# Recognition of PatD by a helical minibinder

The target is PatD, a cyanobacterial heterocyst frequency control protein, and the sequence used here may represent a single domain of it. The binder is a miniprotein of 93 residues. All structures and effects on binding described below are computed, and none has been measured.

Target sequence: MLPKSHFPLLSDWLNLLVEFQKIFTSNSDDIDQIFSQWRKIQNYLQTEIMTFEENNIDISAFPQWQSWQRETHRYWKLINTELLFWKSSVSPSTKQKRKESVLQHLQGMIQLTIKNQ

Starting binder sequence: KIKYILAMKKFKKLLKKYLKKYGDDDVDDELIDSVATAFADQDDPDDDFIEDIVGYAIEESGGDNIDEFYENPDEFIDDIKKALKLVKKYKKS

Co-folded model of the target and the binder:
Amino acid sequence: MLPKSHFPLLSDWLNLLVEFQKIFTSNSDDIDQIFSQWRKIQNYLQTEIMTFEENNIDISAFPQWQSWQRETHRYWKLINTELLFWKSSVSPSTKQKRKESVLQHLQGMIQLTIKNQ
Amino acid sequence: KIKYILAMKKFKKLLKKYLKKYGDDDVDDELIDSVATAFADQDDPDDDFIEDIVGYAIEESGGDNIDEFYENPDEFIDDIKKALKLVKKYKKS
């Protein structure tokens, strides 16, 4: 369990991910809306999560926070690549396969965030 | 915009060469198109972005020699940067 000072960050992160999941699931034809929300996620990761320093956290909880940071960043990178390939896919079967893969990895990242609240 | 088309064709040929080297001889043209589009649309791609996109593409191509790529990625990354520079020069100039 992460220290209480991270609850607002984890809550904000979770809300961003769940909102993206809703947008991507319900309306995959609105490319601008999808990537607008994805950019919000990217900005939050880089400005709030990856910059969070050890002096803001109980030292006994910092290794767990760092592990979560790295694992979340890996999920983000994988999903980002899959989204780019999904966007450029022409074949309907390939595009559907990539959409399903994005959603599967996104759900994994959501569960990881819930587990660390 | 014959220059942009030629620059992009050259870039895709380079991508196909390296994906065959590190992956499978039967590289999917749709995959090459996806990779090229991802690079062309990215403002100022850094080495980490290039490695992420290429690594994913190599795995989609079979990935038998992906460890060789990660052991010495610099030549491929530099080749991509050079070819992509021409693509970006002619994309909107």

The site on PatD comprises a helical stretch from Lys77 to Ser88, a short loop of Ser89, Val90 and Ser91, and the following helix, which presents Thr94, Lys97 and Arg98. Nonpolar side chains, Leu78, Leu84 and Phe85, lie here among polar and mostly basic ones.

The starting binder meets this surface with its second and third helices. On helix 2, Glu30 hydrogen bonds to the backbone of the target loop, Leu31, Ser34 and Val35 rest against target Phe85, and Ser34 and Thr37 meet target Ser88. On helix 3, Phe49 lies against target Leu84, Ile53 against target Thr81 and Phe85, and Tyr56 across target Leu78, Thr81, Glu82 and Phe85, with a hydrogen bond to Arg98. Binder Asp48 and Asp52 form salt bridges with target Lys77, and binder Glu60 pairs with target Arg98.

Each trial makes one mutation in the incumbent, the best design so far, and is judged against it.

Trial 1. What is modeled first is D52S, in helix 3, and it appears to impair predicted binding severely. Binder Asp52 forms a salt bridge with target Lys77, whereas serine is neutral and has less reach. The variant cannot be placed on the target with confidence, which suggests that this ion pair helps to anchor the edge of the interface. The starting design remains the incumbent.

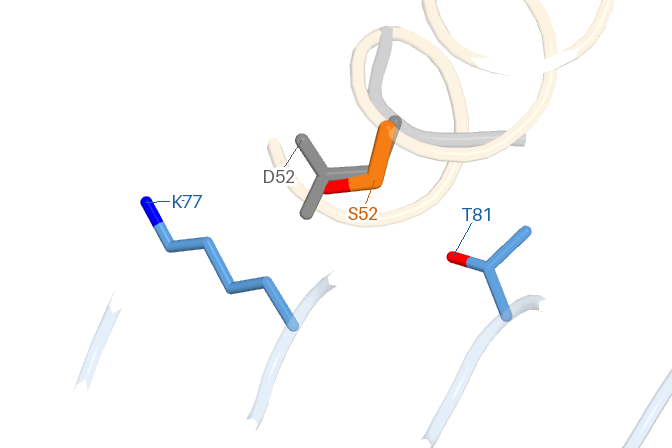
D52S beside target Lys77 and Thr81, with the old side chain in gray, the new one in orange and target residues in blue, as in all the close-ups. These views use one predicted model apiece and draw its polar contacts as dashes; some don't hold up in repeat predictions, and the text doesn't count them.

Trial 2. E60D, further along helix 3, is predicted to improve binding. Glutamate at this position pairs with target Arg98, while aspartate, with the same charge on a shorter side chain, pairs with both Lys97 and Arg98. Binder Ala57 also comes into contact with target Phe85. The shorter acid may let the helix settle closer, and it has less conformational freedom to lose on binding. E60D is carried forward.

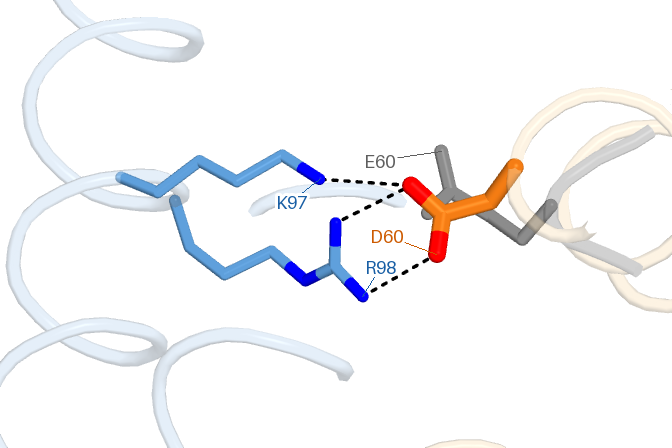
E60D with target Lys97 and Arg98.

Trial 3. Against the target, the Y56R variant is predicted to perform far worse than the incumbent. Binder Tyr56, on helix 3, spreads its ring over target Leu78, Thr81, Glu82 and Phe85, and with arginine in its place no reliable arrangement of the complex emerges. A flexible cation is presumably a poor substitute for a rigid aromatic surface, particularly so near target Arg98. Tyrosine stays.

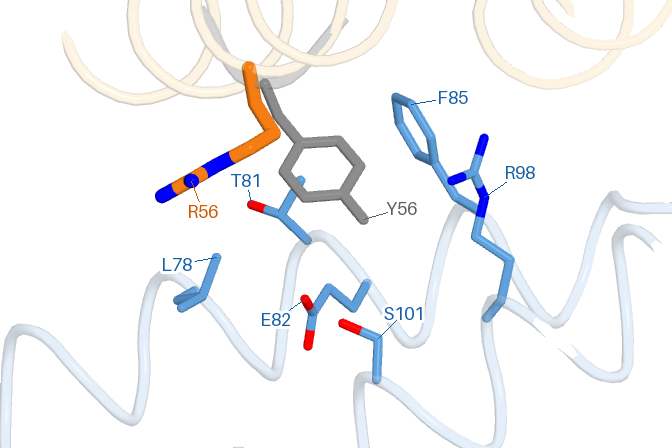
Y56R laid onto the earlier design's pose, with target Leu78, Thr81, Glu82, Phe85 and Arg98.

Trial 4. For the binder carrying K20E, the computed association with the target is favored over that of the incumbent. Position 20 lies in helix 1, and neither residue there makes a persistent contact with PatD, so contacts do not explain the gain. An acid might relieve repulsion within this lysine-rich helix, or make the binder's overall charge better suited to a basic site. The incumbent now carries K20E/E60D.

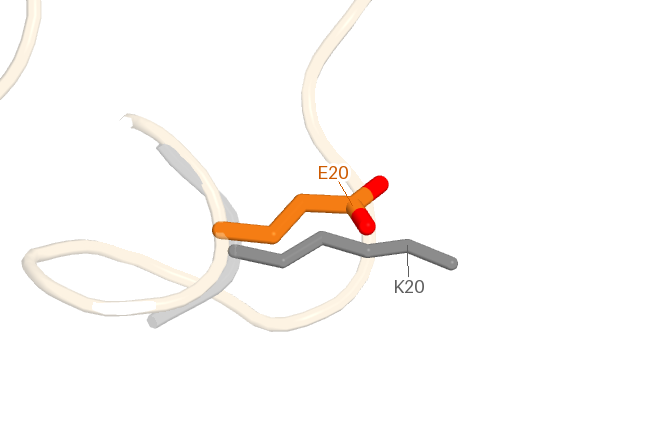
K20E, with no target residue close enough to be drawn.

Trial 5. The next mutation is D60A, in helix 3, which appears to weaken modeled binding greatly. Alanine removes the carboxylate that pairs with target Lys97 and Arg98, and the binder's position becomes uncertain. Read alongside trial 2, this implies that a shorter side chain helps only if the negative charge is kept. Asp60 is retained.

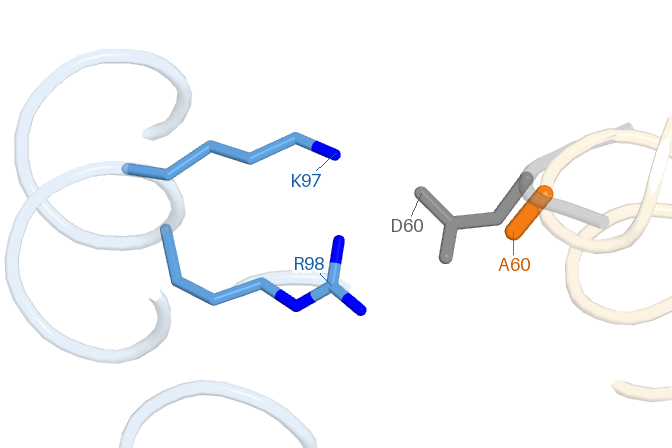
D60A laid onto the earlier design's pose, near target Lys97 and Arg98.

Trial 6. E30A, in helix 2, is expected to do serious harm to binding. In the incumbent, Glu30 hydrogen bonds to the backbone of target Val90 and Ser91, and also lies against Thr94 and hydrogen bonds to it. Backbone amides exposed in a loop near the start of a helix are natural partners for a carboxylate. Alanine cannot supply such bonds, which may be why no dependable complex is obtained. The mutation is dropped.

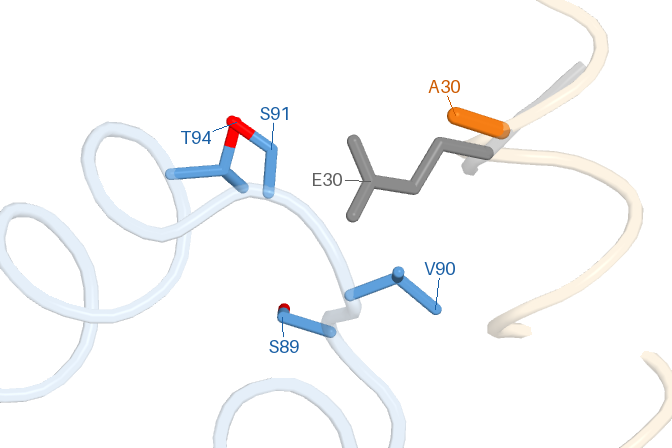
E30A beside target Ser89, Val90, Ser91 and Thr94.

Trial 7. The I53M variant, altered in helix 3, fares much worse than the incumbent in the prediction. Methionine touches target Thr81 and Phe85 just as isoleucine does, but its surroundings shift. Binder Ser34 and Ala57 leave target Phe85 and Glu30 loses its bond to the Val90 backbone, while Ser34 gains a backbone hydrogen bond to target Ser88. These shifts need not be the cause, and the compact, branched isoleucine may simply fill this space better than a longer, flexible chain. Ile53 is kept.

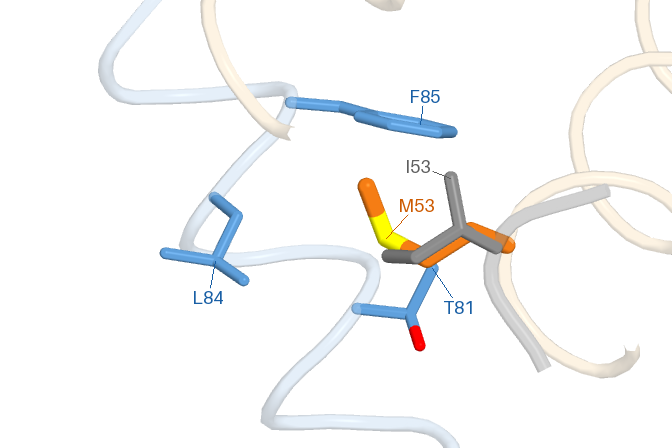
I53M with target Thr81, Leu84 and Phe85.

Trial 8. With L31F in helix 2, the modeled association is strongly disfavored relative to the incumbent. Binder Leu31 is one of the side chains gathered around target Phe85. Although phenylalanine might seem a natural partner for that ring, the variant finds no well-defined binding mode. The likely difficulty is that a broad, flat side chain does not fit the space leucine occupies. The incumbent is unchanged.

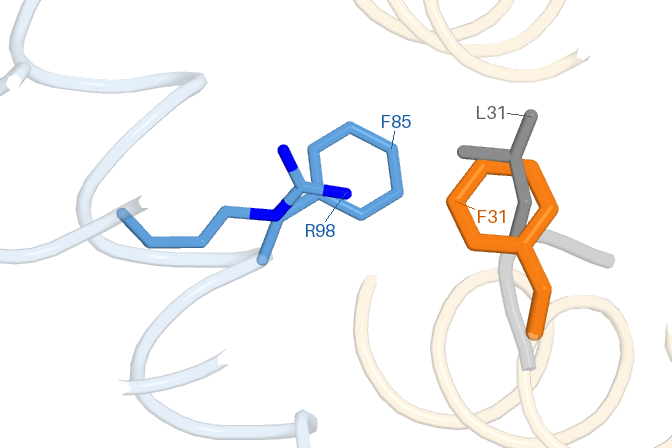
L31F near target Phe85 and Arg98.

Trial 9. The mutation modeled here is Y56I, in helix 3, and it appears to impair predicted binding sharply. Isoleucine is nonpolar, but it is shorter than tyrosine and branched close to the backbone, so it probably cannot cover the surface from target Leu78 to Phe85. The complex is no longer predicted with confidence. Hydrophobic character alone seems insufficient at this position, and Tyr56 remains.

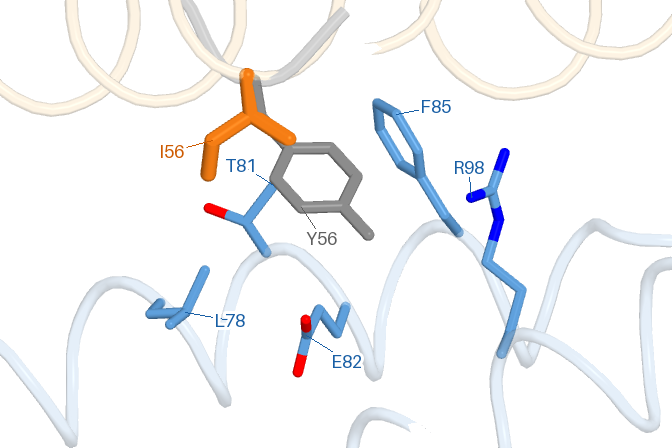
Y56I laid onto the earlier design's pose, with target Leu78, Thr81, Glu82, Phe85 and Arg98.

Trial 10. E30L is expected to reduce binding substantially. Leucine provides much of the bulk that alanine lacked on helix 2 and could in principle lie against target Thr94, but it offers no hydrogen bond acceptor to the Val90 and Ser91 backbone. The variant has no convincing placement, suggesting that filling the space does not replace the polar bonds. It is set aside.

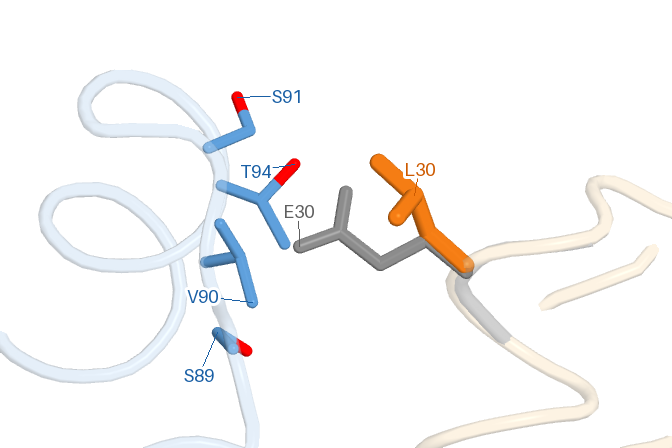
E30L laid onto the earlier design's pose, beside target Ser89, Val90, Ser91 and Thr94.

Trial 11. Against PatD, the computed performance of E30Y falls far below that of the incumbent. Tyrosine can hydrogen bond, but its hydroxyl is neutral and sits at the far end of a bulky ring. It seems unable to reproduce the fit of glutamate against the target loop and Thr94, and the orientation of the binder is left unresolved. Glu30 stays.

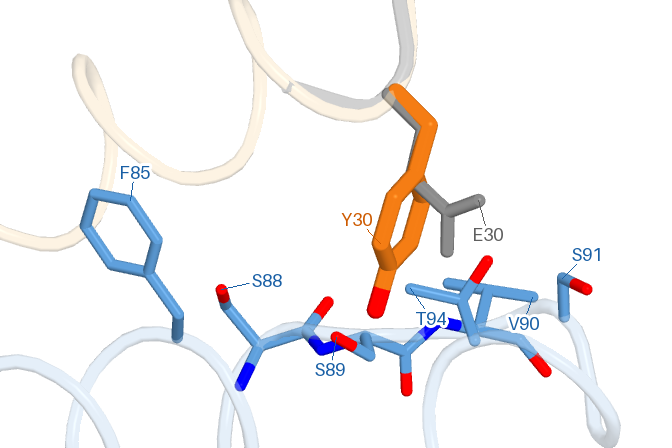
E30Y with target Phe85, Ser88, Ser89, Val90, Ser91 and Thr94.

Trial 12. For the binder carrying L31M, the predicted association is much less favorable than for the incumbent. Methionine still reaches target Phe85 from helix 2, but binder Glu30 loses its hydrogen bond to target Thr94 and binder Ala57 moves off Phe85. Leucine's branched shape may brace this region in a way that a straight chain does not. As at position 53, preserving a contact is no guarantee of preserving the fit. Leu31 is retained.

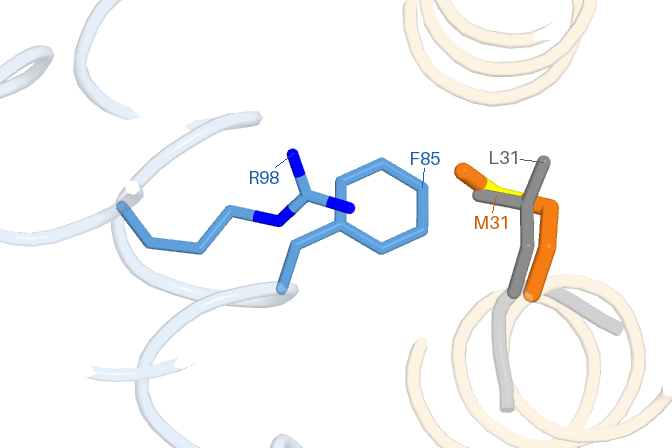
L31M near target Phe85 and Arg98.

Trial 13. A57G appears to impair computed binding markedly. The methyl group of binder Ala57 touches target Phe85, and glycine makes no lasting contact. Glycine also favors helices much less than alanine does, so it may loosen helix 3 between the binder's Tyr56 and Asp60. The trial does not separate these effects, and alanine is kept.

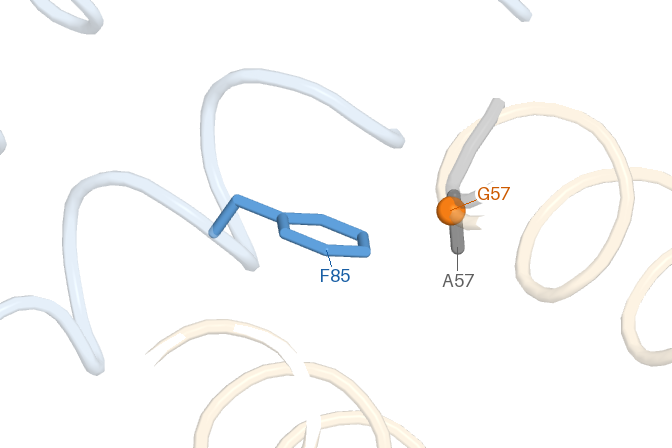
A57G beside target Phe85.

Trial 14. E30M is predicted to weaken binding by a wide margin. Methionine resembles glutamate in length and flexibility, but its thioether is a poor hydrogen bond acceptor, and the variant yields no trustworthy complex. The target loop and Thr94 seem to require the chemistry at the tip of this side chain as well as its reach. The incumbent stands.

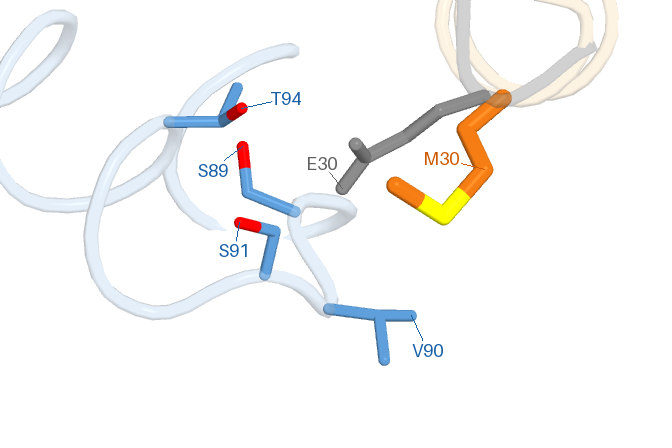
E30M with target Ser89, Val90, Ser91 and Thr94.

Trial 15. The E30Q variant is predicted to perform far worse against the target than the incumbent. Glutamine has nearly the shape of glutamate, yet it only grazes target Ser89, Val90, Ser91 and Thr94, without the former hydrogen bonds. A new salt bridge between binder Asp41 and target Lys87 does not compensate. This close comparison points to the charged carboxylate itself as the group that holds the loop, and Glu30 is retained.

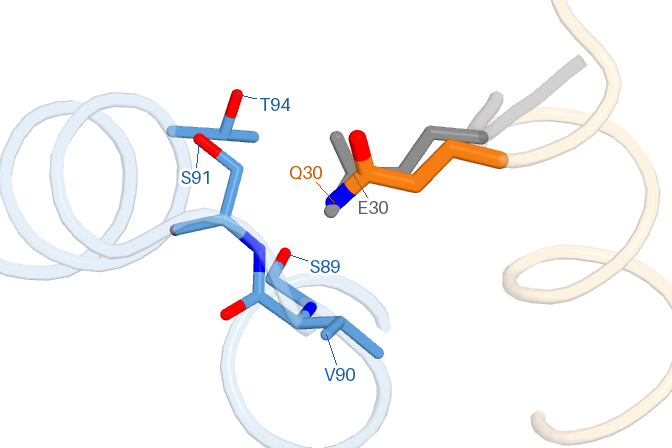
E30Q with target Ser89, Val90, Ser91 and Thr94.

Trial 16. With A38V in helix 2, the modeled association is favored over that of the incumbent. Binder Ala38 already touches target Leu84, and valine keeps the contact with a larger nonpolar surface, plausibly filling spare room. Binder Ser34 gains a backbone hydrogen bond to target Ser88, while Glu30 gives up its bond to the Val90 backbone and Ala57 parts from Phe85. The same shifts accompanied I53M, so they are unlikely to decide either outcome on their own. The incumbent becomes K20E/A38V/E60D.

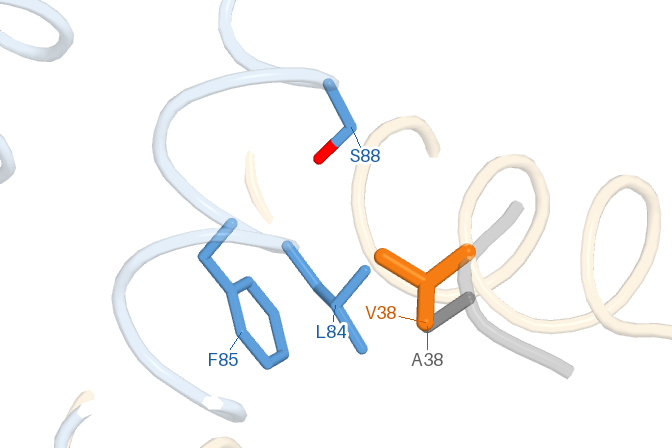
A38V with target Leu84, Phe85 and Ser88.

Trial 17. Y56R is modeled on this new incumbent, and it appears to impair predicted binding severely. This time the arginine can be placed, lying along target Leu78, Thr81 and Phe85 and forming a salt bridge with Glu82. However, it also brings its positive charge close to target Arg98. Binder Leu31 and Ser34 lose touch with target Phe85, although Val38 reaches it. Repulsion and the loss of the ring probably outweigh the new ion pair, and the mutation is discarded.

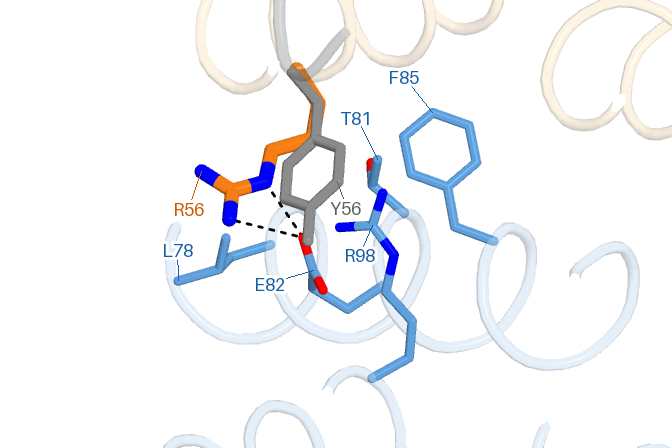
Y56R with target Leu78, Thr81, Glu82, Phe85 and Arg98.

Trial 18. Y56F is expected to make little difference to binding. Phenylalanine keeps the contacts of tyrosine with target Thr81, Glu82 and Phe85, and touches Arg98 in place of Leu78. Set against the arginine and isoleucine variants, this suggests that the aromatic ring matters and the hydroxyl is dispensable. With no clear gain, the incumbent keeps Tyr56.

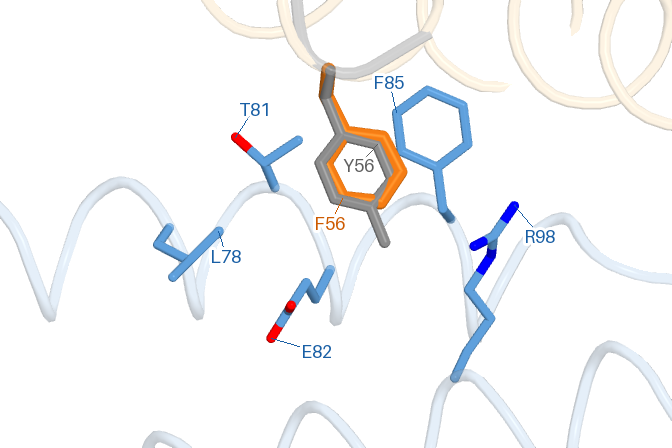
Y56F with target Leu78, Thr81, Glu82, Phe85 and Arg98.

Trial 19. Against the target, the L31K variant is computed to perform worse than the incumbent. Unlike leucine, lysine makes no sustained contact with PatD from this helix 2 position. Binder Ser34 also leaves target Phe85 and Glu30 loses its hydrogen bond to Thr94, while Val38 gains contact with Phe85. A charged side chain plausibly turns toward solvent and leaves the target ring less well covered. The penalty is milder than for phenylalanine or methionine, though those were tried on an earlier incumbent. Leu31 stays.

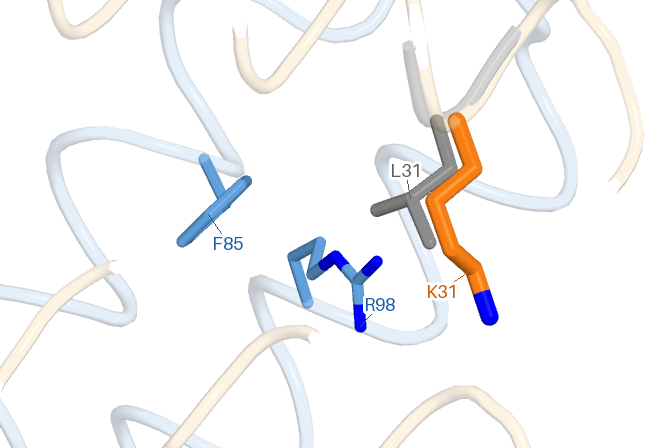
L31K near target Phe85 and Arg98.

The best design overall is K20E/A38V/E60D, which has a confidently modeled interface and is predicted to bind far better than the starting design.

Final binder sequence: KIKYILAMKKFKKLLKKYLEKYGDDDVDDELIDSVATVFADQDDPDDDFIEDIVGYAIEDSGGDNIDEFYENPDEFIDDIKKALKLVKKYKKS

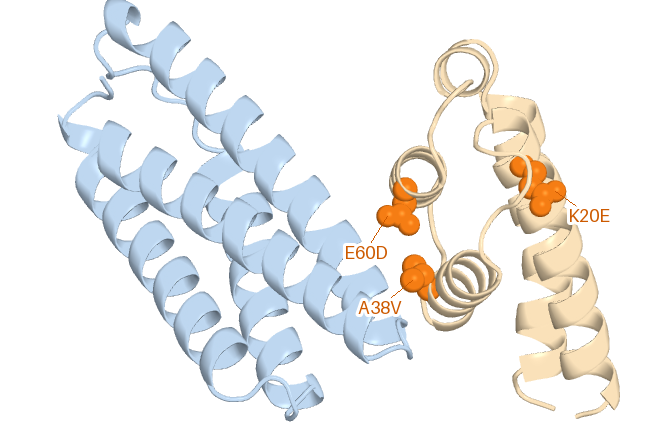
The final complex, with the target in pale blue, the binder in pale orange and the side chains that differ from the start as orange spheres.

The predictions favor a closely fitted nonpolar center around target Phe85 and Leu84. In the final model, binder Leu31, Ser34, Val35, Ile53 and Tyr56 surround Phe85, Val38 and Phe49 cover Leu84, and Ser34 and Thr37 meet Ser88. The preferred side chains are leucine at 31, isoleucine at 53, valine over alanine at 38, and an aromatic ring, tyrosine or phenylalanine, at 56. Ser34, Val35, Thr37 and Phe49 were not varied, so their best identities remain open.

Around this center, the predictions favor acids at particular binder positions: Glu30 for the target's Ser91 backbone and Thr94, Asp52 for Lys77, and aspartate over glutamate at 60, where the salt bridge with Arg98 persists in the final model. Away from the interface, glutamate is preferred to lysine at 20, for reasons that remain uncertain. The changes to avoid are neutral replacements at 30, 52 and 60, even glutamine at 30; methionine at 31 or 53; phenylalanine or lysine at 31; arginine or isoleucine at 56; and glycine at 57.